Reading a minibinder's interface with YafP

A tryptophan, its broad ring offering a surface for nonpolar side chains, stands out in this site on YafP, a putative N-acetyltransferase from Planctomycetota. Around it lie other aromatic rings, several arginines and a stretch of beta strands.

Target sequence: MTLLLRKALPDEAEALWLLFYNTIHNVNRRDYSAEQTAAWAPAEMDPAAWRRRIAGMDPYVCLDSAAANGSSGQSPAIVGYAGMTATENAGYIDHFYVHHQWQGQGVGKLLYQQLEADAVRLQLSELTSDVSITARPFFESRGFQVVTPQQVERAGVILANFRMKKRLPADR

Starting binder, 77 residues: GVDFKGMTEEELRKFMEKLKQAVKEGKLKGGDPEFIKIVAKMKNFLVENPKLQHIVDKYKKEMIKPSSDVLYLFSFV

Modelled complex:
Amino acid sequence: MTLLLRKALPDEAEALWLLFYNTIHNVNRRDYSAEQTAAWAPAEMDPAAWRRRIAGMDPYVCLDSAAANGSSGQSPAIVGYAGMTATENAGYIDHFYVHHQWQGQGVGKLLYQQLEADAVRLQLSELTSDVSITARPFFESRGFQVVTPQQVERAGVILANFRMKKRLPADR
Amino acid sequence: GVDFKGMTEEELRKFMEKLKQAVKEGKLKGGDPEFIKIVAKMKNFLVENPKLQHIVDKYKKEMIKPSSDVLYLFSFV
């Protein structure tokens, strides 16, 4: 297994949808009901809206160069993706997903290290995110703390998550 | 860019109404980089102003219709 990072390509949006969908329905299902995961990642999606969302986020993808992706069997598999939107003094981590078959193998750590490196380069003072019950232990292990537990509504369904923050060192 | 710092409840309601109207008129679309940044700034503002969350939630529900292209704008990880 050899993991590589690069920015997502425009034609990869559907692959990222499948990763997002399968992670929520196979991993987050540990902490969320079927109704909640269906509200979070519905079976039907608007491809144009999803493409715009991915393009606007401009995420990193993590590739496993030893694994096949798609029917060709020659392309590296996309095994995770993550994006951050910089504001004046904080980076908001918008999406952060690891393929359900690559859990616990360093993909999340690699993606997070890149986002923090970007935040340091941009001289941001903190990172923030709205983090699922499932992802909370990972973000805590990266030094995030819960600021506020939250109840959010999607399609009439209530899902719990956590607003989390990590202060970045000022003298970098 | 919008600056939420020090915004009163009344100012937030007025901003959210303008945002809702812009979405309704098609002037803002889900995925627009400026809209994504506005939402990120708003989320950071609400960390320090939790009493105002219910205002944003009200307008968010009105903007996120089943067929709306803003469906994933207010997502989380």

All structures and binding changes here are computed, and none is confirmed by measurement. Each design edits the binder and is compared with the template, the best design so far. At the start, the binder's second helix lies along the target's strands, and its tail reaches that tryptophan, Trp40.

In what direction, if any, would valine 39 to isoleucine and serine 75 to aspartate move binding? Prediction: upward. Position 39 makes no lasting contact either way. In the tail, Asp75 keeps serine's hydrogen bond to target His95, packs against His95 and Phe20, and adds a salt bridge to target Arg154. That charge pairing plausibly drives the gain, although binder Lys43 loses its bridge to target Asp130. Both edits enter the template.

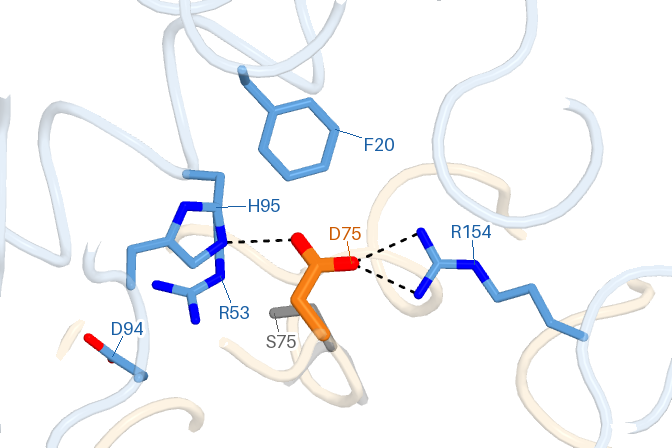
Serine 75 to aspartate, with the old side chain gray, the new one orange, and target residues including Phe20, His95 and Arg154 blue. Dashes in these pictures mark polar contacts in a single prediction; only those that persist from model to model count as bonds in the text.

How do lysine 37 to arginine and lysine 43 to methionine, both in the second helix, affect recognition of the target? Prediction: recognition suffers. Arg37 gains a hydrogen bond to the backbone of target Ala86. Met43 still packs against target Tyr92 but lacks the amine that hydrogen-bonded to it, a possible cause of the decline.

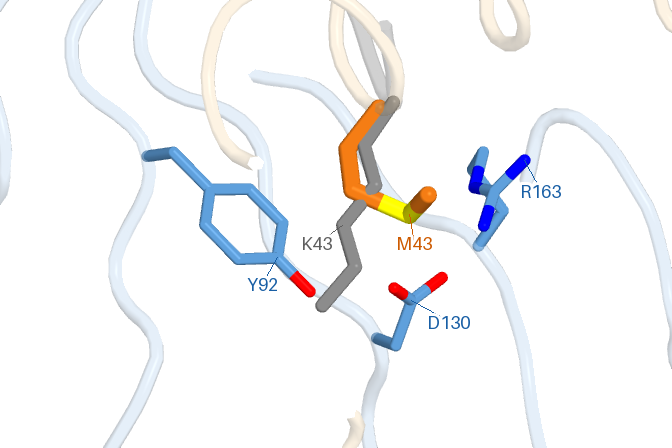
Lysine 43 to methionine beside target Tyr92, Asp130 and Arg163.

How do valine 47 to tryptophan and valine 77 to glycine look for binding? Prediction: very poor, with no reliable placement of the binder. In the template, Val47 sits against target Thr128, Val147, Arg163 and Lys165, while Val77 nestles among target His95, Phe96, Val131 and Phe139. Tryptophan may crowd the first site, and glycine may leave the second empty.

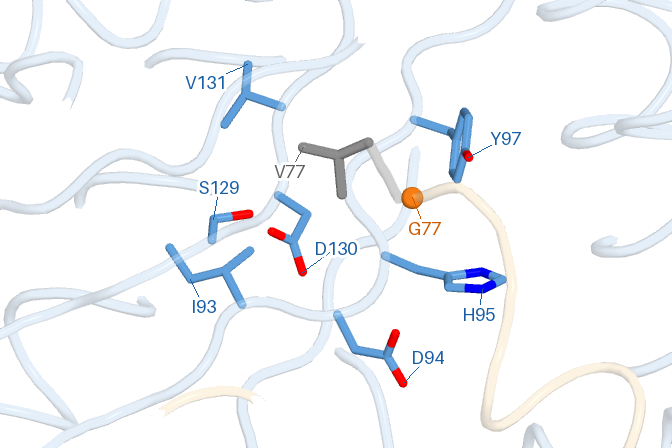
Valine 77 to glycine near target His95, Asp130 and Val131.

Do phenylalanine 76 to lysine and valine 77 to isoleucine make a stronger binder or a weaker one? Prediction: a much weaker one, its position uncertain. Binder Phe76 normally packs among target Trp40, Asp130, Ser132, Val152, Leu159 and Asn161. Lysine puts a charge into this partly greasy pocket, which is probably costly. Isoleucine's share cannot be separated.

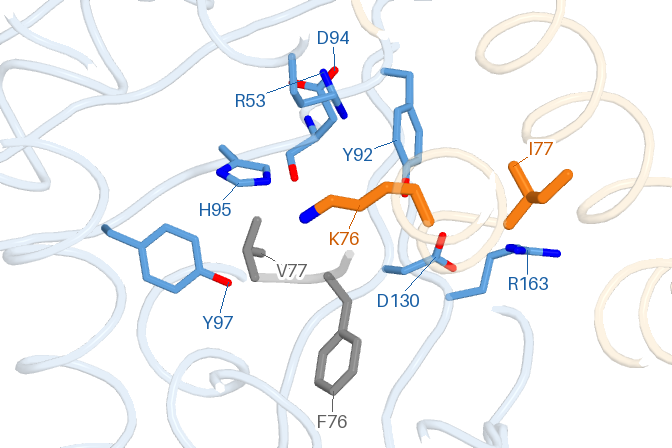
Phenylalanine 76 to lysine and valine 77 to isoleucine, laid onto the template's pose near target His95, Tyr97 and Asp130.

Which way would leucine 71 to threonine and tyrosine 72 to glutamate, in the fourth helix, move binding? Prediction: sharply downward. Thr71 only grazes target Arg154, where leucine packed. Glu72 keeps tyrosine's contacts with target Trp50 and Arg53 but loses Trp17. Binder Asp75 also lets go of target Phe20 and His95, suggesting that the disturbance spreads into the tail.

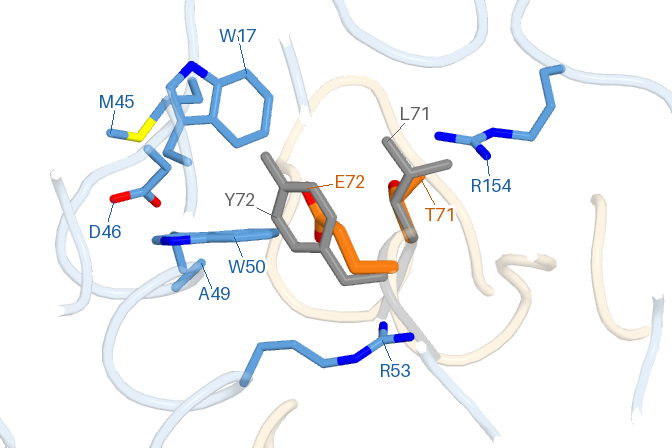
Leucine 71 to threonine and tyrosine 72 to glutamate, with target Trp17, Trp50, Arg53 and Arg154.

What happens to recognition with lysine 29 to aspartate and aspartate 75 to glutamate? Prediction: it worsens. Loop position 29 only brushes target Arg52 in either form. Glu75 retains the bridge to target Arg154, but its hydrogen bond moves from target His95 to Trp40. Aspartate's shorter reach may fit better.

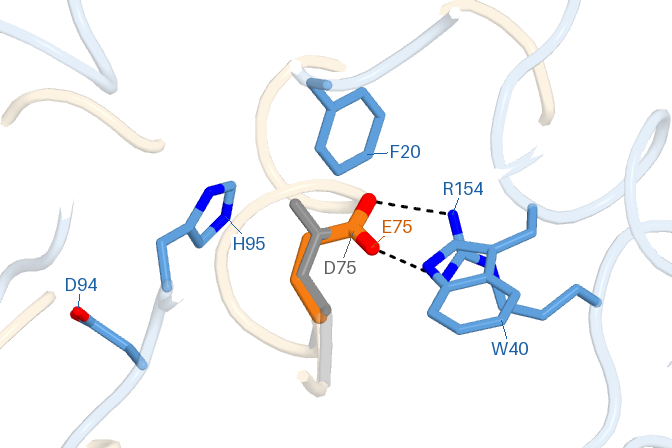
Aspartate 75 to glutamate among target Phe20, Trp40, His95 and Arg154.

What is the outlook for glycine 31 to threonine and leucine 71 to tryptophan? Prediction: binding deteriorates greatly, and no dependable arrangement emerges. Binder Gly31 lies in a loop skimming target Arg52, Arg53 and Gly56, while Leu71 rests on target Arg154. Both edits add bulk, which either spot may be unable to accommodate.

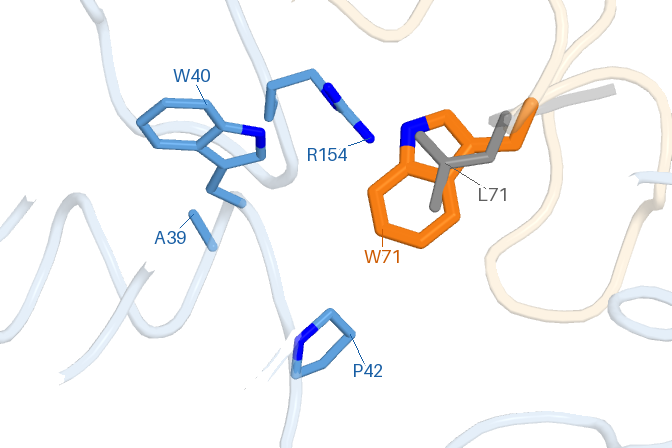
Leucine 71 to tryptophan near target Trp40, Pro42 and Arg154.

Is the binder stronger or weaker with lysine 43 to phenylalanine and phenylalanine 76 to valine? Prediction: far weaker, with no settled position. Phe43 cannot supply lysine's hydrogen bond to target Tyr92, and Val76 is probably too small to span the pocket between target Trp40 and Leu159.

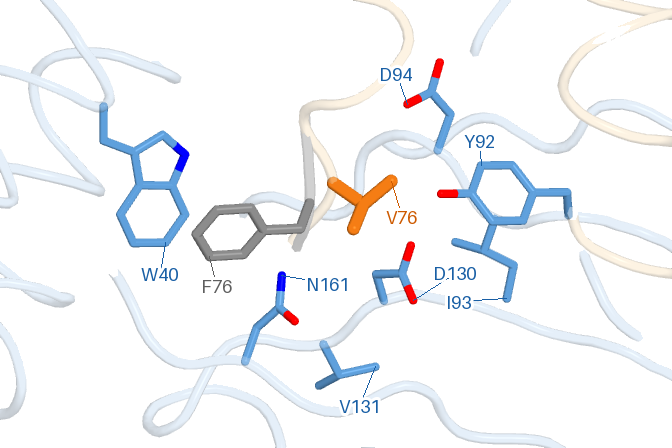
Phenylalanine 76 to valine near target Trp40, Asp130 and Asn161.

Where would lysine 41 to glutamate and phenylalanine 76 to threonine take binding? Prediction: steeply downward, leaving the complex poorly defined. Binder Lys41 packs on target Thr87 and pairs with Glu88, so reversing its charge could turn attraction into repulsion. Threonine also replaces the ring at 76 with something small and polar.

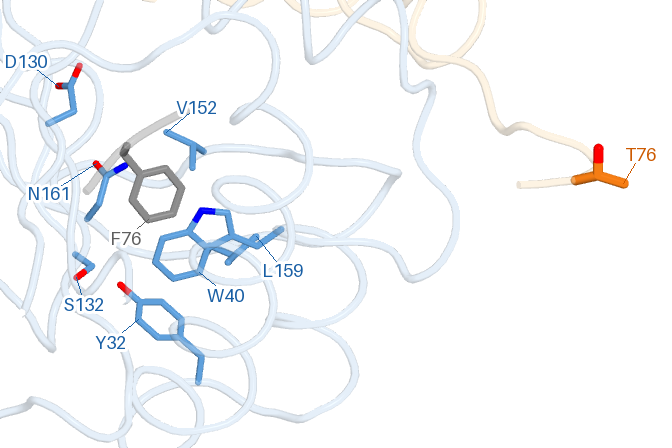
Phenylalanine 76 to threonine, laid onto the template's pose among target Trp40, Val152 and Leu159.

How well is the target recognised after lysine 29 to phenylalanine and lysine 43 to tyrosine? Prediction: much less well, and the binder's location is unclear. Lys29 has little contact to lose. Tyrosine at 43 can hydrogen-bond, but its rigid, uncharged ring may not reproduce the way flexible lysine meets target Tyr92.

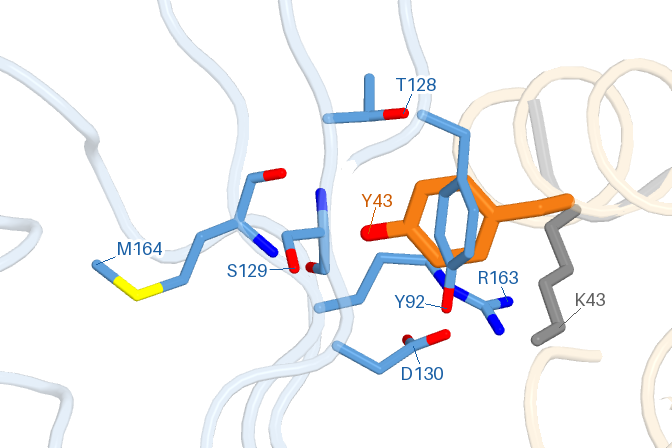
Lysine 43 to tyrosine, laid onto the template's pose near target Tyr92, Asp130 and Arg163.

How do glycine 1 to serine and leucine 71 to glutamine look? Prediction: promising, as binding improves. Position 1 has no regular partner on the target. Gln71 packs against target Arg154 as leucine did, and its polar tip may suit that charged neighbour. Binder Tyr72 gains contact with target Ala49, while binder Leu73 leaves target Arg53. These small shifts do not clearly explain the gain. Both edits join the template.

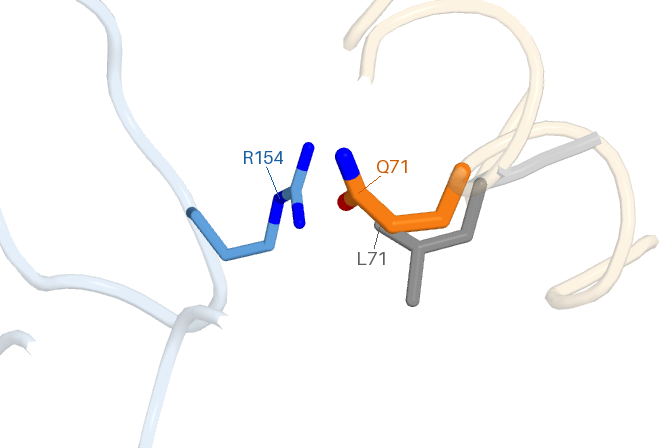
Leucine 71 to glutamine beside target Arg154.

Would lysine 29 to aspartate and aspartate 69 to isoleucine strengthen or weaken the binder? Prediction: weaken it greatly, with no trustworthy placement. Binder Asp69, in the fourth helix, touches target Ala49 and forms a salt bridge with Arg52. Isoleucine cannot make that bridge, though Asp29 may also contribute to the loss.

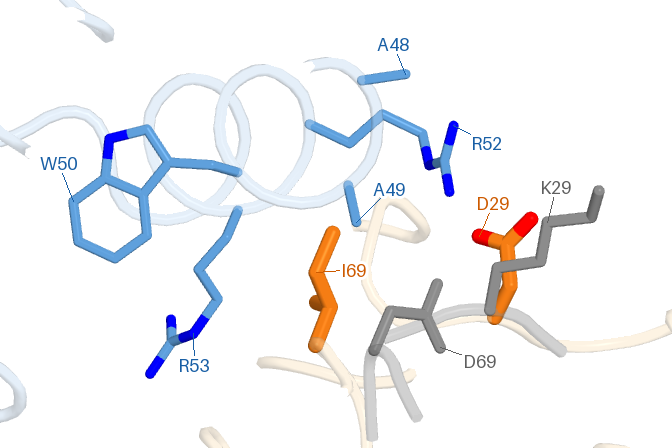
Aspartate 69 to isoleucine and lysine 29 to aspartate, laid onto the template's pose near target Ala49, Arg52 and Arg53.

In what direction would methionine 42 to isoleucine and histidine 54 to lysine move binding? Prediction: upward. These positions, in the second and third helices, make no persistent target contact before or after, so the interface offers no explanation. An effect on the binder's own fold is possible. The template takes both edits.

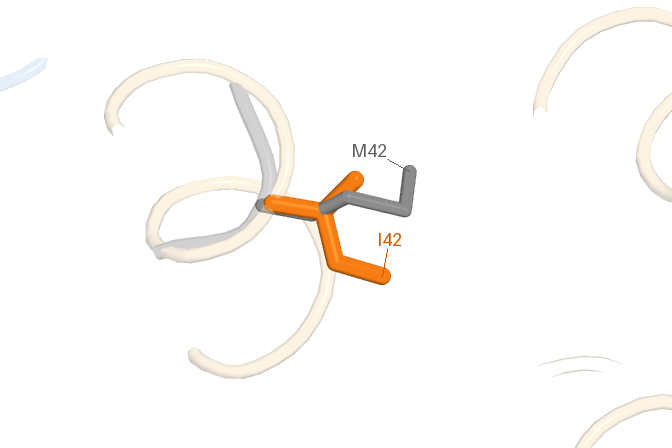
Methionine 42 to isoleucine, with no target residue close enough to be drawn.

What do lysine 37 to isoleucine and lysine 43 to glutamate do to recognition? Prediction: it suffers badly, and the binder finds no clear seat. Lys37 now packs on target Thr85, which a shorter side chain may miss. Glu43 replaces the lysine bonded to target Tyr92 and could be repelled by nearby target Asp130.

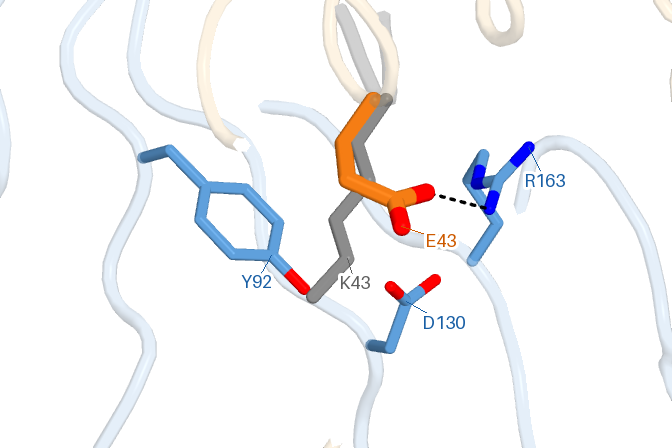
Lysine 43 to glutamate near target Tyr92, Asp130 and Arg163.

How does binding fare with isoleucine 36 to glutamate and lysine 37 to arginine? Prediction: very poorly. Binder Ile36 packs on target Gly56. Glu36 instead forms a salt bridge with target Arg53 but comes close to the like charge of Asp94. Arg37 only skims target Thr85, and binder Asp75 loses target Phe20. The new bridge apparently cannot offset these costs.

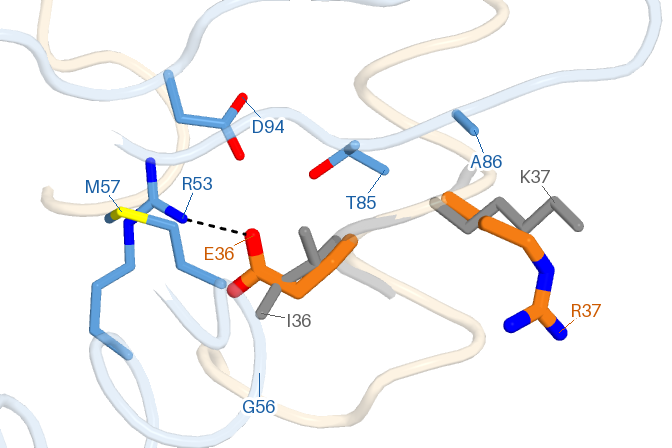
Isoleucine 36 to glutamate and lysine 37 to arginine, with target Arg53, Gly56, Thr85 and Asp94.

Stronger or weaker: which describes leucine 46 to valine with phenylalanine 76 to leucine? Prediction: much weaker, without a convincing bound arrangement. Binder Leu46 hardly meets target Arg163, so suspicion falls on position 76. Leucine keeps it greasy, suggesting that the ring's size and flatness matter too.

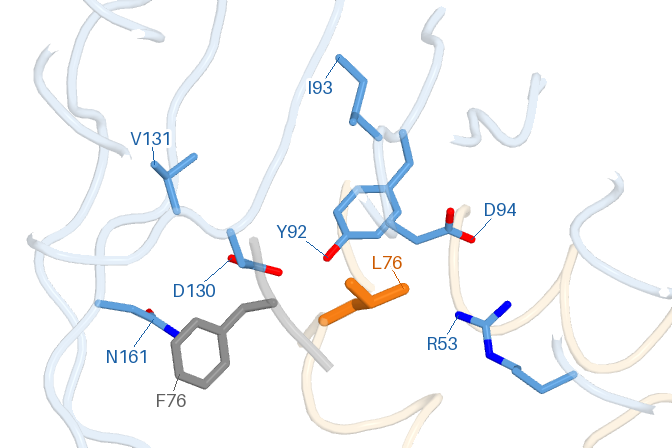
Phenylalanine 76 to leucine, laid onto the template's pose near target Asp130, Val131 and Asn161.

Which way does binding go with lysine 37 to tyrosine and valine 77 to lysine? Prediction: far down, with the placement unresolved. Tyr37 changes the packing partner of target Thr85. Lys77 brings a long, charged chain to valine's largely nonpolar niche, and might also disrupt this position's backbone hydrogen bonds to target Asp130 and Ser132.

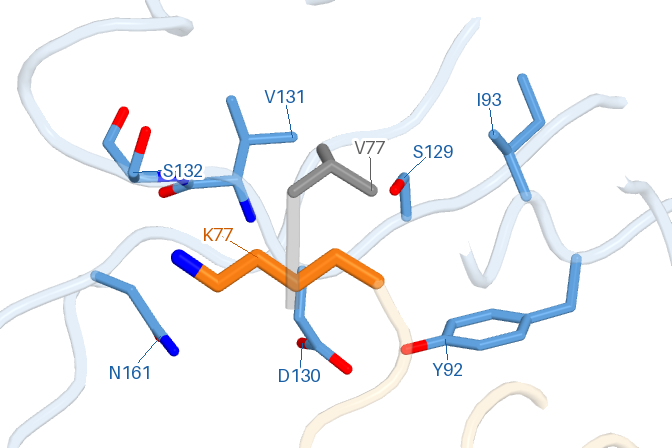
Valine 77 to lysine, laid onto the template's pose near target Asp130, Val131 and Ser132.

How is recognition affected by asparagine 44 to glutamate and aspartate 75 to serine? Prediction: it falls markedly. Binder Asn44 hydrogen-bonds to target Thr87 and Thr128. Glu44 keeps only the first bond, packs on target Ala90 and approaches the negative target Glu126. Ser75 gives up both the hydrogen bond to target His95 and the bridge to Arg154, again suggesting that aspartate suits this position.

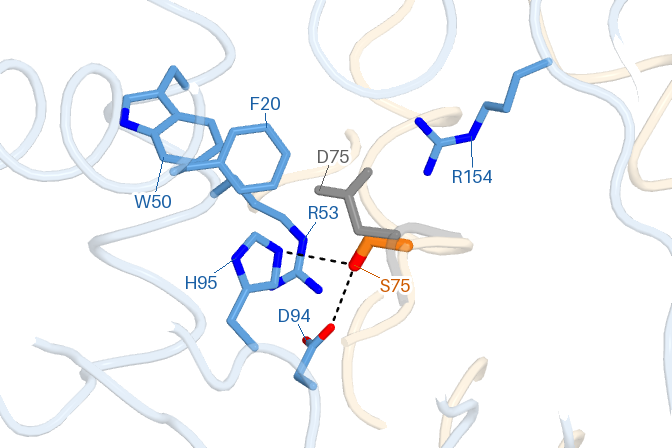
Aspartate 75 to serine near target Phe20, His95 and Arg154.

The best design overall carries Ser1, Ile39, Ile42, Lys54, Gln71 and Asp75. It is predicted to bind far better than the start, with a confidently modelled interface.

Final sequence: SVDFKGMTEEELRKFMEKLKQAVKEGKLKGGDPEFIKIIAKIKNFLVENPKLQKIVDKYKKEMIKPSSDVQYLFDFV

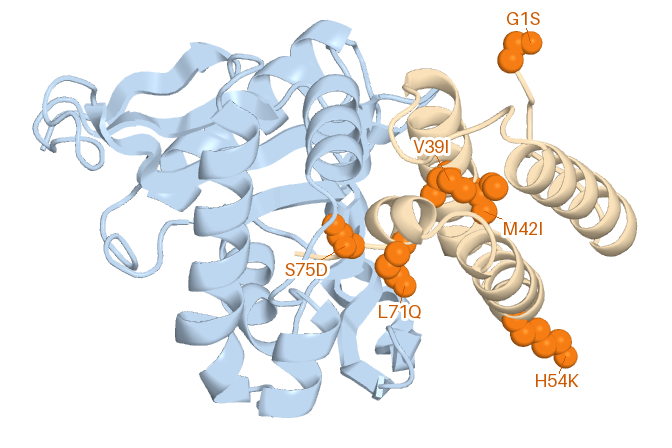
The final complex, target pale blue and binder pale orange, with side chains that differ from the start as orange spheres.

So what does YafP want? Edits came in pairs, so individual roles remain inferences. The predictions favor a binder tail with aspartate at 75 between target His95 and Arg154, phenylalanine at 76 against target Trp40, and compact, nonpolar valine at 77, its backbone bonded to target Asp130 and Ser132. In the fourth helix, they favor Asp69 for target Arg52, a medium-sized side chain such as glutamine at 71, and aromatic Tyr72 against target Trp50.

In the binder's second helix, they favor nonpolar Ile36, lysines at 37, 41 and 43, neutral, hydrogen-bonding Asn44 and small Val47. They argue against losing the ring at 76, placing a positive side chain at 76 or 77, adding tryptophan at 47 or 71, and putting acids at 36, 41, 43 or 44, where the target has acids of its own nearby.